A phenylalanine surrounded by methionines lay at the heart of the binding site on Protein C10 from Frankliniella, the target of an 84-residue minibinder. All structures and binding effects described here were computed, and none was measured.

Target sequence, possibly one domain of the protein: MTEGNIFSRETARAALNCILKAIDQSENASKIKEARDNAGNDMIKRMQFVFPIVMMLQMDVIKEYGFSEGRHGIIQFGQLVRALEREDAEIALLHSKVRSHFLPDIPSSSGASL

Starting binder: NPPITQSDFFGFQFMQFFSNHVLAKVKGKGEGARLAAERYIARQFRRLAPRMRRAIKQLVEEYSRTNPQLARDHAVLFEIVKRN

Predicted complex (target, then binder):
Amino acid sequence: MTEGNIFSRETARAALNCILKAIDQSENASKIKEARDNAGNDMIKRMQFVFPIVMMLQMDVIKEYGFSEGRHGIIQFGQLVRALEREDAEIALLHSKVRSHFLPDIPSSSGASL
Amino acid sequence: NPPITQSDFFGFQFMQFFSNHVLAKVKGKGEGARLAAERYIARQFRRLAPRMRRAIKQLVEEYSRTNPQLARDHAVLFEIVKRN
Repeated sequence: MTEGNIFSRETARAALNCILKAIDQSENASKIKEARDNAGNDMIKRMQFVFPIVMMLQMDVIKEYGFSEGRHGIIQFGQLVRALEREDAEIALLHSKVRSHFLPDIPSSSGASL
Repeated sequence: NPPITQSDFFGFQFMQFFSNHVLAKVKGKGEGARLAAERYIARQFRRLAPRMRRAIKQLVEEYSRTNPQLARDHAVLFEIVKRN
């Protein structure tokens, strides 16, 4: 948000791709898969055991793209991605791929009516 | 730019799982679906340990003061947390 449009769009795409590559590294992928297998599709267990692994990888990556360490940088990155995914289909796809590693499916039989 | 706290971590979890996922899935599907999703979220929040619930409530209050855009983006979730 403190930088111009050139860095915003390109930075978001590059950072999201780097996050996905970090997730796909064999050591990280194994940890995430084990955590997902243990959590199953349970909302609270995904929050407790899978999300932290992915979030830590994200935190490490965005430091390389000009976002400060700490609360401010992470919130700014999230807000940037949220703003840009409405107008950039590639960013939306990349963001969805990152989130699919930790978010559970919401079954249609239990949908939002749970 | 304060360092990331455990409370921040819980807040990010809630925003990602409930606002950006559960609530987003029911967007545009009518009031009944929306209310059901909100009840589901409240039930999941109440499943949390008391210390976790207190930490999230403090975070919601703090974010509302320090990052109004974040509070606006996740207003429904913040209201659910405040009520429960």

That phenylalanine was the target's Phe51, and the binder's first helix lay across it and the neighboring Met43, Met47 and Met55. The site also offered charges, including Asp42, Arg71, Arg82 and Arg99. Each round made one replacement in the current lead, initially the starting binder.

## Round 1: Phe12 to Ile

The binder received isoleucine in place of Phe12, a first-helix residue that rested against the target's Phe51, Ile74 and Ile75. The predicted outcome was a decline in binding, so phenylalanine stayed.

Isoleucine kept Phe51 and Ile75 and reached Met55, but lost Ile74, while the binder's Pro2 let go of the target's Arg71. A shorter, branched side chain probably filled this hydrophobic patch less well than a ring.

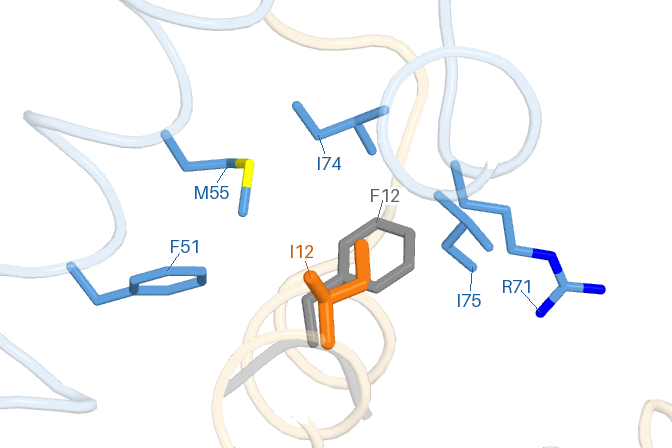
Isoleucine in place of Phe12 near Phe51, Ile74 and Ile75, with the old side chain gray, the new one orange and the target's residues blue. Only one of the repeated predictions is pictured each time, with dashes for its possible hydrogen bonds; a bond that most other predictions lack is treated as absent in the text.

## Round 2: Asn20 to Gln

Further along the first helix came glutamine in place of Asn20, whose backbone formed a hydrogen bond with the target's Arg99. This binder was predicted to engage the target about as tightly as the current lead, and was set aside.

Glutamine preserved that bond and leaned on the target's Arg82. Bringing a neutral amide against the arginine apparently added little.

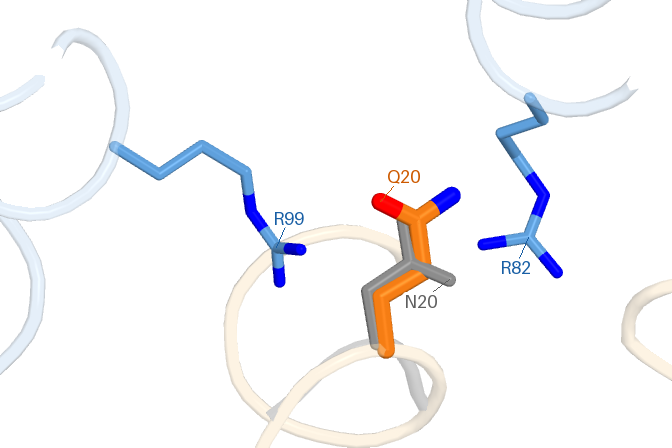
Glutamine in place of Asn20, with the target's Arg82 and Arg99.

## Round 3: Asn20 to Ser

The same backbone link to the target's Arg99 was probed with serine in place of Asn20. With serine present, the target was engaged about as well as before in the prediction, and the lead stood.

The hydrogen bond survived again. A bond made by the backbone needs no particular side chain, which may explain why neutral polar residues of different lengths were interchangeable.

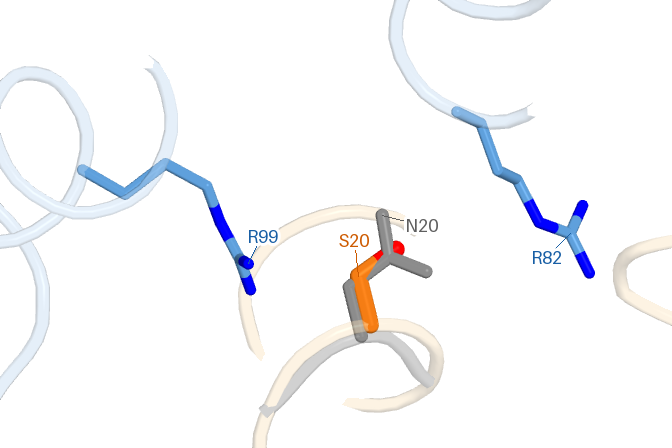
Serine in place of Asn20, with the target's Arg82 and Arg99.

## Round 4: Gln69 to Asp

The binder's fourth helix took aspartate in place of Gln69, which only grazed the target's Gln79. Predicted affinity was essentially unaltered, and the replacement was not kept.

Aspartate made equally faint contact. A charge generally needs a nearby partner to help, and this one seemed to have none on the target.

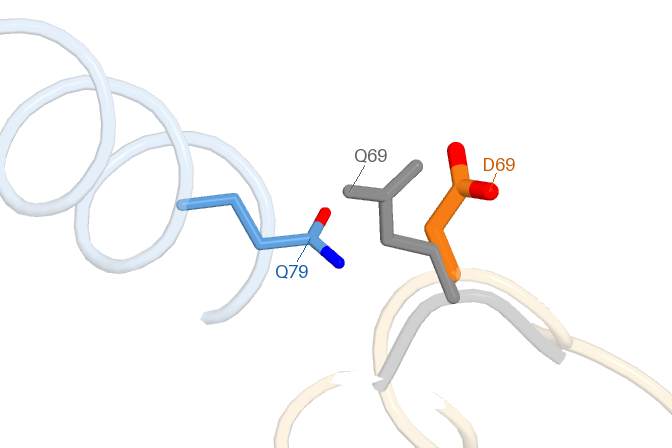
Aspartate in place of Gln69, beside the target's Gln79.

## Round 5: Gln13 to Val

Valine was put in place of Gln13, a first-helix residue that touched the target's Met47 and Phe51 and hydrogen-bonded to the Met47 backbone. Compared with the current lead, it produced roughly equivalent computed binding and was dropped.

Valine gave up the hydrogen bond, retained both neighbors and added Phe102. The binder's Phe10 gained contact with the target's Met47, while Phe17 lost it. These gains and losses may have cancelled.

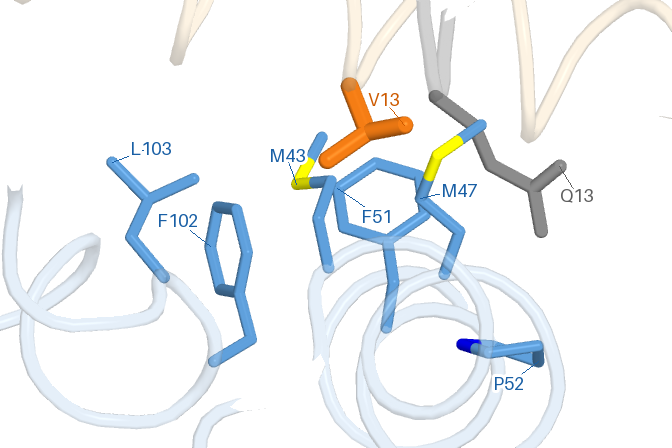
Valine in place of Gln13, among the target's Met47, Phe51 and Phe102.

## Round 6: Gln69 to Thr

Threonine in place of Gln69 revisited the binder's slight contact with the target's Gln79. It did not appreciably move predicted binding, so the lead remained.

Threonine also just brushed Gln79. Its hydroxyl can form hydrogen bonds, but probably sat too far toward the edge of the interface to matter.

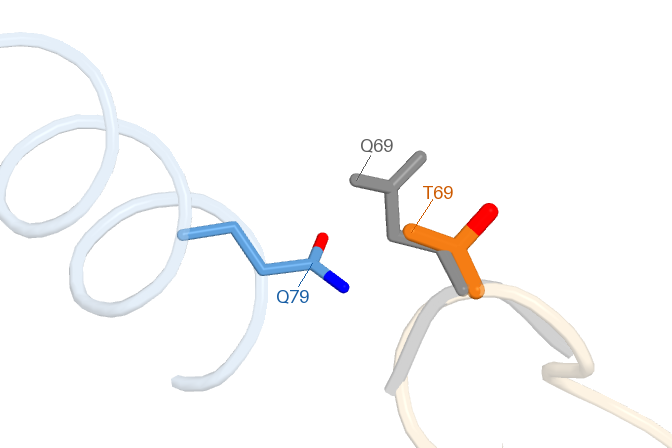
Threonine in place of Gln69, beside the target's Gln79.

## Round 7: Phe9 to Arg

The next replacement was arginine in place of Phe9, which lay early in the first helix against the target's Phe51, Pro52 and Met55. The predicted outcome was no real change, and it was not adopted.

Arginine held only Met55, which the binder's Phe12 now touched too. Arginine's long hydrocarbon stem may have stood in for part of the ring. A well-connected residue was thus not necessarily an essential one.

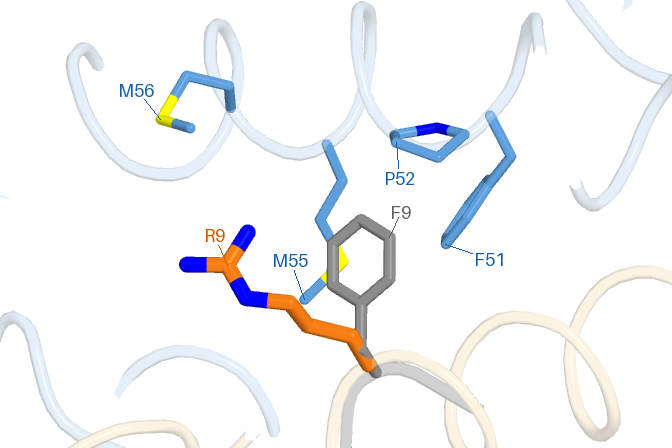
Arginine in place of Phe9, with the target's Phe51, Pro52 and Met55.

## Round 8: Arg47 to Gly

The second helix received glycine in place of Arg47, which formed a salt bridge with the target's Asp42 and lay against Ile44. This binder was predicted to engage the target less tightly than the current lead, and arginine was retained.

The variant could not be placed reliably on the target, so its contacts were unknown. Glycine cannot supply the charge or the packing, and it tends to loosen helices. Any of these could have contributed.

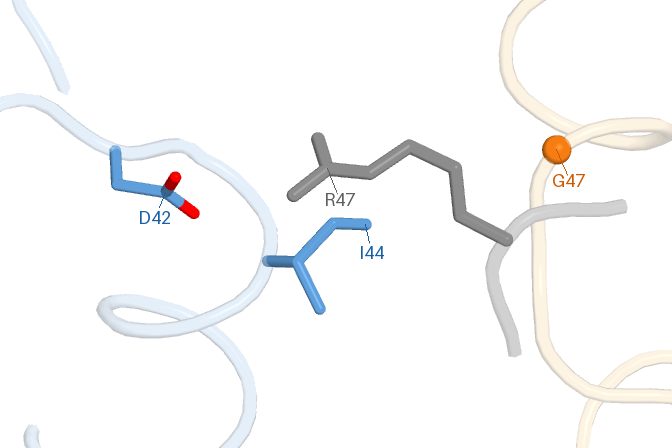
Glycine in place of the binder's Arg47, with the target's Asp42 and Ile44.

## Round 9: Phe12 to Lys

Lysine in place of Phe12 introduced a charge where the binder's ring met the target's Phe51, Ile74 and Ile75. With lysine there, predicted engagement was far worse than for the current lead, which stood.

No trustworthy binding arrangement emerged. Burying a charge among hydrophobic residues is costly, and that penalty probably compounded the loss of the ring.

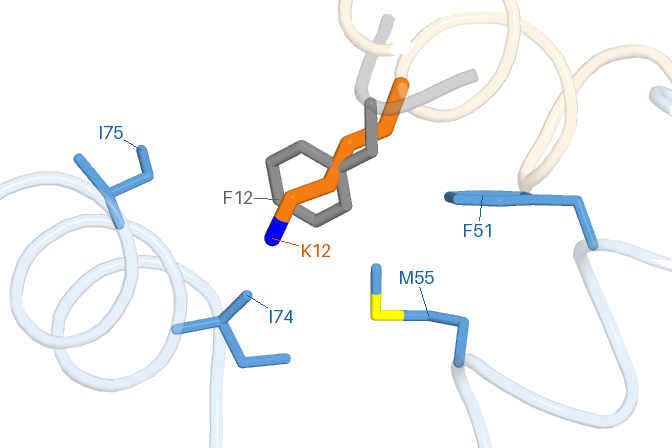
Lysine in place of Phe12, laid onto the earlier design's pose beside the target's Phe51, Ile74 and Ile75.

## Round 10: Gln13 to Ile

Isoleucine went in place of Gln13, the binder residue that touched the target's Phe51 and hydrogen-bonded to Met47. Computed affinity was about the same, and glutamine stayed.

Isoleucine reached further than valine had, touching Met43, Phe102 and Leu103 as well as Met47 and Phe51. Yet the hydrogen bond again disappeared, and the binder's Phe17 again lost the target's Arg46 and Met47. Both hydrophobic replacements seemed to redistribute the packing without improving it.

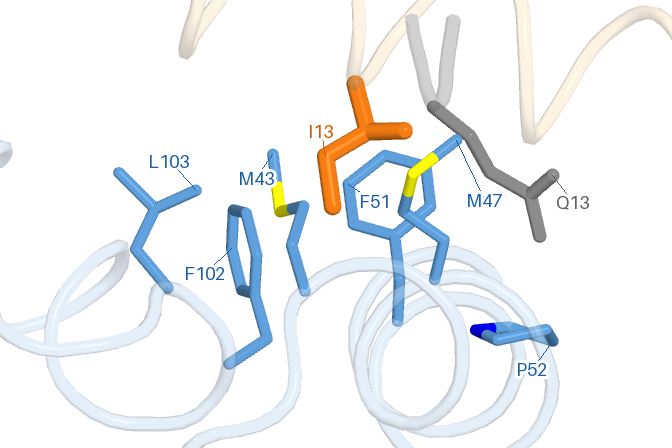
Isoleucine in place of Gln13, among the target's Met43, Met47, Phe51, Phe102 and Leu103.

## Round 11: Val26 to Phe

Late in the first helix came phenylalanine in place of Val26, which had no lasting contact with the target. Against the current lead, it gave equivalent predicted binding and was not carried forward.

The ring reached the target's Ile106, a loop residue already touched by the binder's His21, Val22 and Lys25. Further cover there apparently offered little.

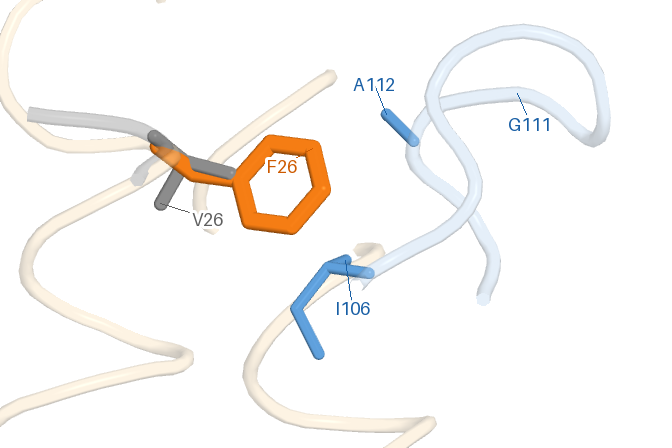
Phenylalanine in place of Val26, near the target's Ile106.

## Round 12: Gln69 to Val

Valine in place of Gln69 put a nonpolar side chain where the binder skimmed the target's Gln79. It left modelled binding much as it was, and the lead was unchanged.

Valine made no persistent contact. Acidic, polar and nonpolar replacements had now fared alike, suggesting that this position contributed little to the interface.

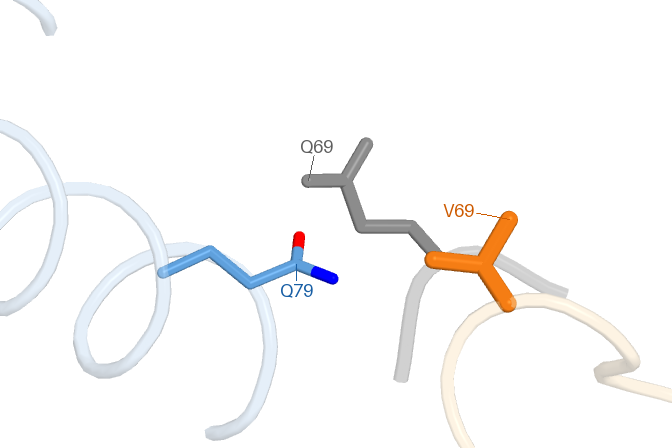
Valine in place of Gln69, near the target's Gln79.

## Round 13: Ala42 to Asp

The binder's second helix took aspartate in place of Ala42, which had no regular contact with the target. The predicted outcome was an improvement, and this design became the current lead.

The aspartate did not settle against the target either. Elsewhere, the binder's Phe9 reached the target's Met59, Phe12 reached Met55, and Asn1 bonded to the Arg71 backbone, while Pro2 lost its packing there. The same additions had appeared in rounds with no predicted benefit, so the contacts did not explain the result.

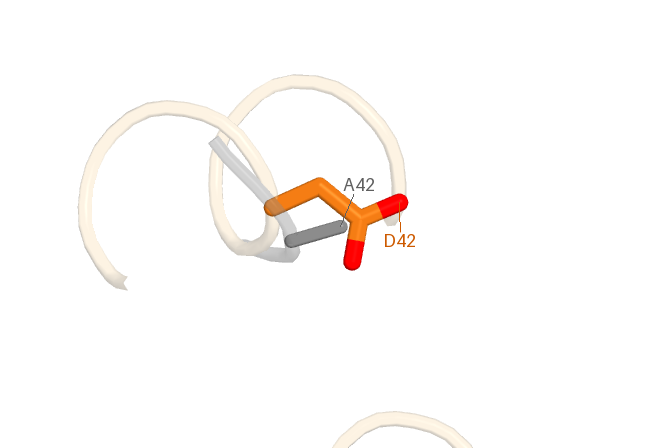
Aspartate in place of the binder's Ala42, with no target residue close enough to be drawn.

## Round 14: Phe12 to Gly

The new lead received glycine in place of Phe12, whose ring now touched the target's Met55 along with Phe51, Ile74 and Ile75. This binder was predicted to engage the target far less tightly, and was discarded.

Its position on the target was too uncertain to interpret. Removing the side chain presumably left the patch unfilled, although glycine might also have weakened the helix.

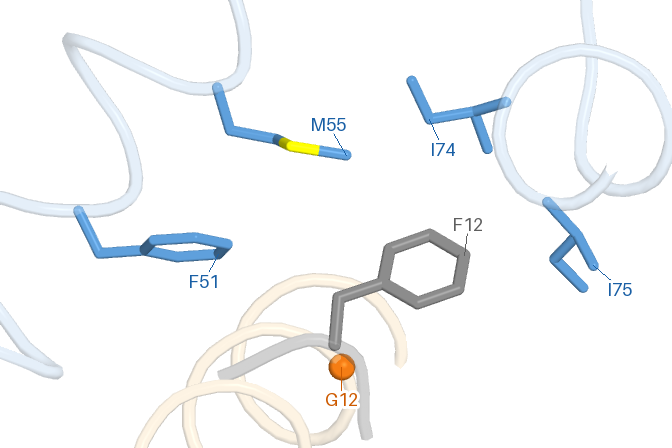
Glycine in place of Phe12, laid onto the earlier design's pose beside the target's Phe51, Met55, Ile74 and Ile75.

## Round 15: Phe12 to Ala

Alanine in place of Phe12 left a methyl group facing the same hydrophobic target residues. With alanine present, predicted engagement was again far worse, and the lead kept its ring.

Once more there was no dependable pose. Because alanine suits helices, missing hydrophobic bulk was the likelier shared cause. That also fitted the milder predicted decline with isoleucine, which preserved some bulk.

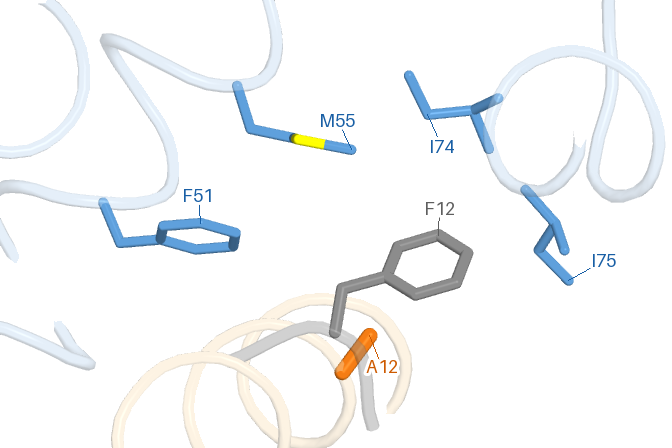
Alanine in place of Phe12, laid onto the earlier design's pose beside the target's Phe51, Met55, Ile74 and Ile75.

## Round 16: Asn20 to Asp

Aspartate was put in place of Asn20, which in the current lead made only glancing contact with the target's Arg82 and Arg99. Predicted affinity improved, and the replacement joined the binder's Asp42 in a new lead.

Asp20 formed a salt bridge with Arg82 and a backbone hydrogen bond to Arg99, and the binder's Gln16 also bonded to Arg99. Aspartate is nearly the same shape as asparagine, so the likely advantage was its negative charge, which glutamine and serine had also lacked.

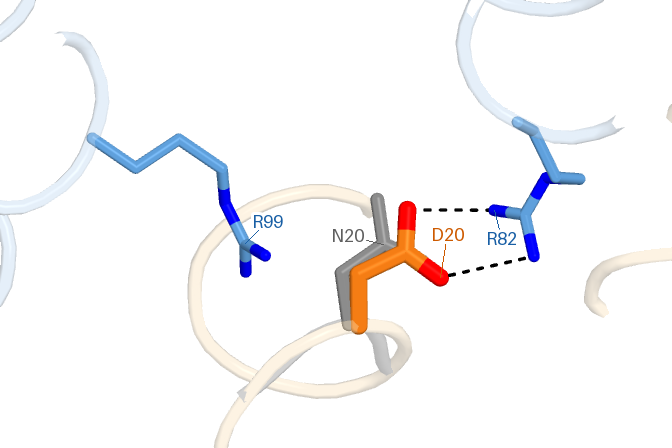
Aspartate in place of Asn20, with the target's Arg82 and Arg99.

## Round 17: Phe17 to His

The first helix took histidine in place of Phe17, which nestled among the target's Met43, Arg46, Met47, Phe51, Phe102, Leu103 and Pro104. Compared with the current lead, it produced far tighter predicted binding and was kept.

His17 retained Phe51 and Phe102, and both touched and hydrogen-bonded to Arg99. The pose shifted too. The binder's Phe14 occupied most of Phe17's former pocket, Phe10 covered Phe51, Pro52 and Met55, and Phe9 moved onto Arg71, Ile74 and Ile75. Asn1 lost its hold, while Ile4 formed a backbone hydrogen bond to the target's Arg71. A polar ring suited to Arg99 may have favored this new seating, so the benefit probably extended beyond a single bond.

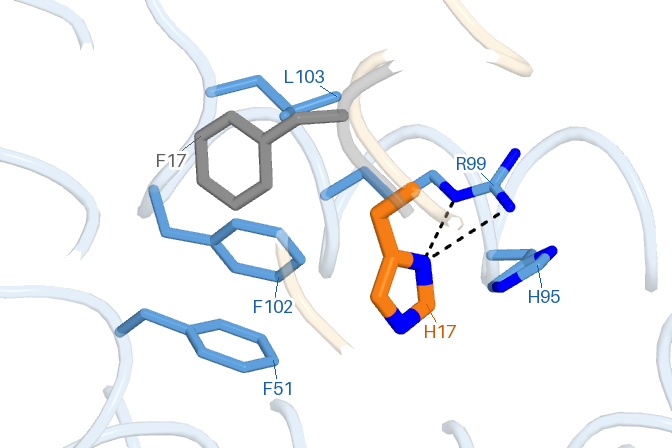
Histidine in place of Phe17, with the old binder laid onto the new pose near the target's Phe51, Arg99 and Phe102.

## The resulting design

The best design carried His17, Asp20 and Asp42. It was predicted to bind far better than the starting binder, and its interface was modelled with confidence.

Final binder: NPPITQSDFFGFQFMQHFSDHVLAKVKGKGEGARLAAERYIDRQFRRLAPRMRRAIKQLVEEYSRTNPQLARDHAVLFEIVKRN

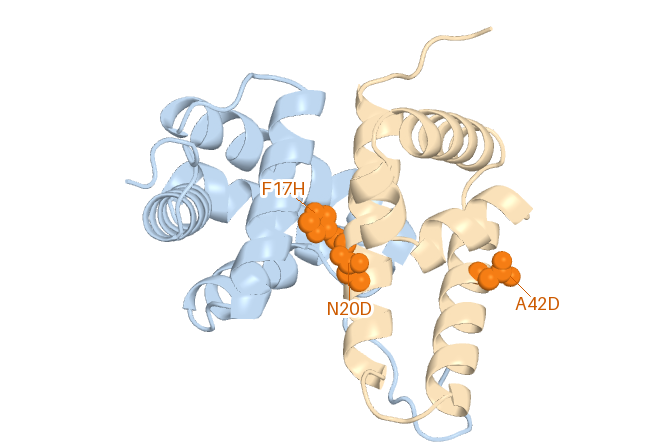
The whole final complex, with the target pale blue, the binder pale orange and the side chains that differ from the start as orange spheres.

## What the predictions favored

The predictions favored large hydrophobic side chains over the target's Phe51, its surrounding methionines, and Ile74 and Ile75. In the final pose, the binder's Phe9, Phe10 and Phe14 provided much of this cover, and Phe18 reached toward Ile106. In the earlier pose, Phe12 could not be made smaller or charged without a predicted loss. It was no longer among the final contacts, so the lesson was probably to keep that patch filled, and Phe9's earlier tolerance of arginine might no longer hold.

Around this core, the predictions favored polar partners for the target's charges. Histidine at binder position 17 hydrogen-bonded to Arg99, and aspartate at 20 ultimately formed salt bridges with both Arg82 and Arg99. The binder's Arg47 paired with the target's Asp42, while aspartate at binder position 42 was favored for no evident reason.

Extra hydrophobic contact at positions 13 and 26, and the replacements at 69, brought no predicted gain. The choices to avoid were glycine at 47, and a small or charged side chain wherever the binder faced the target's Ile74 and Ile75.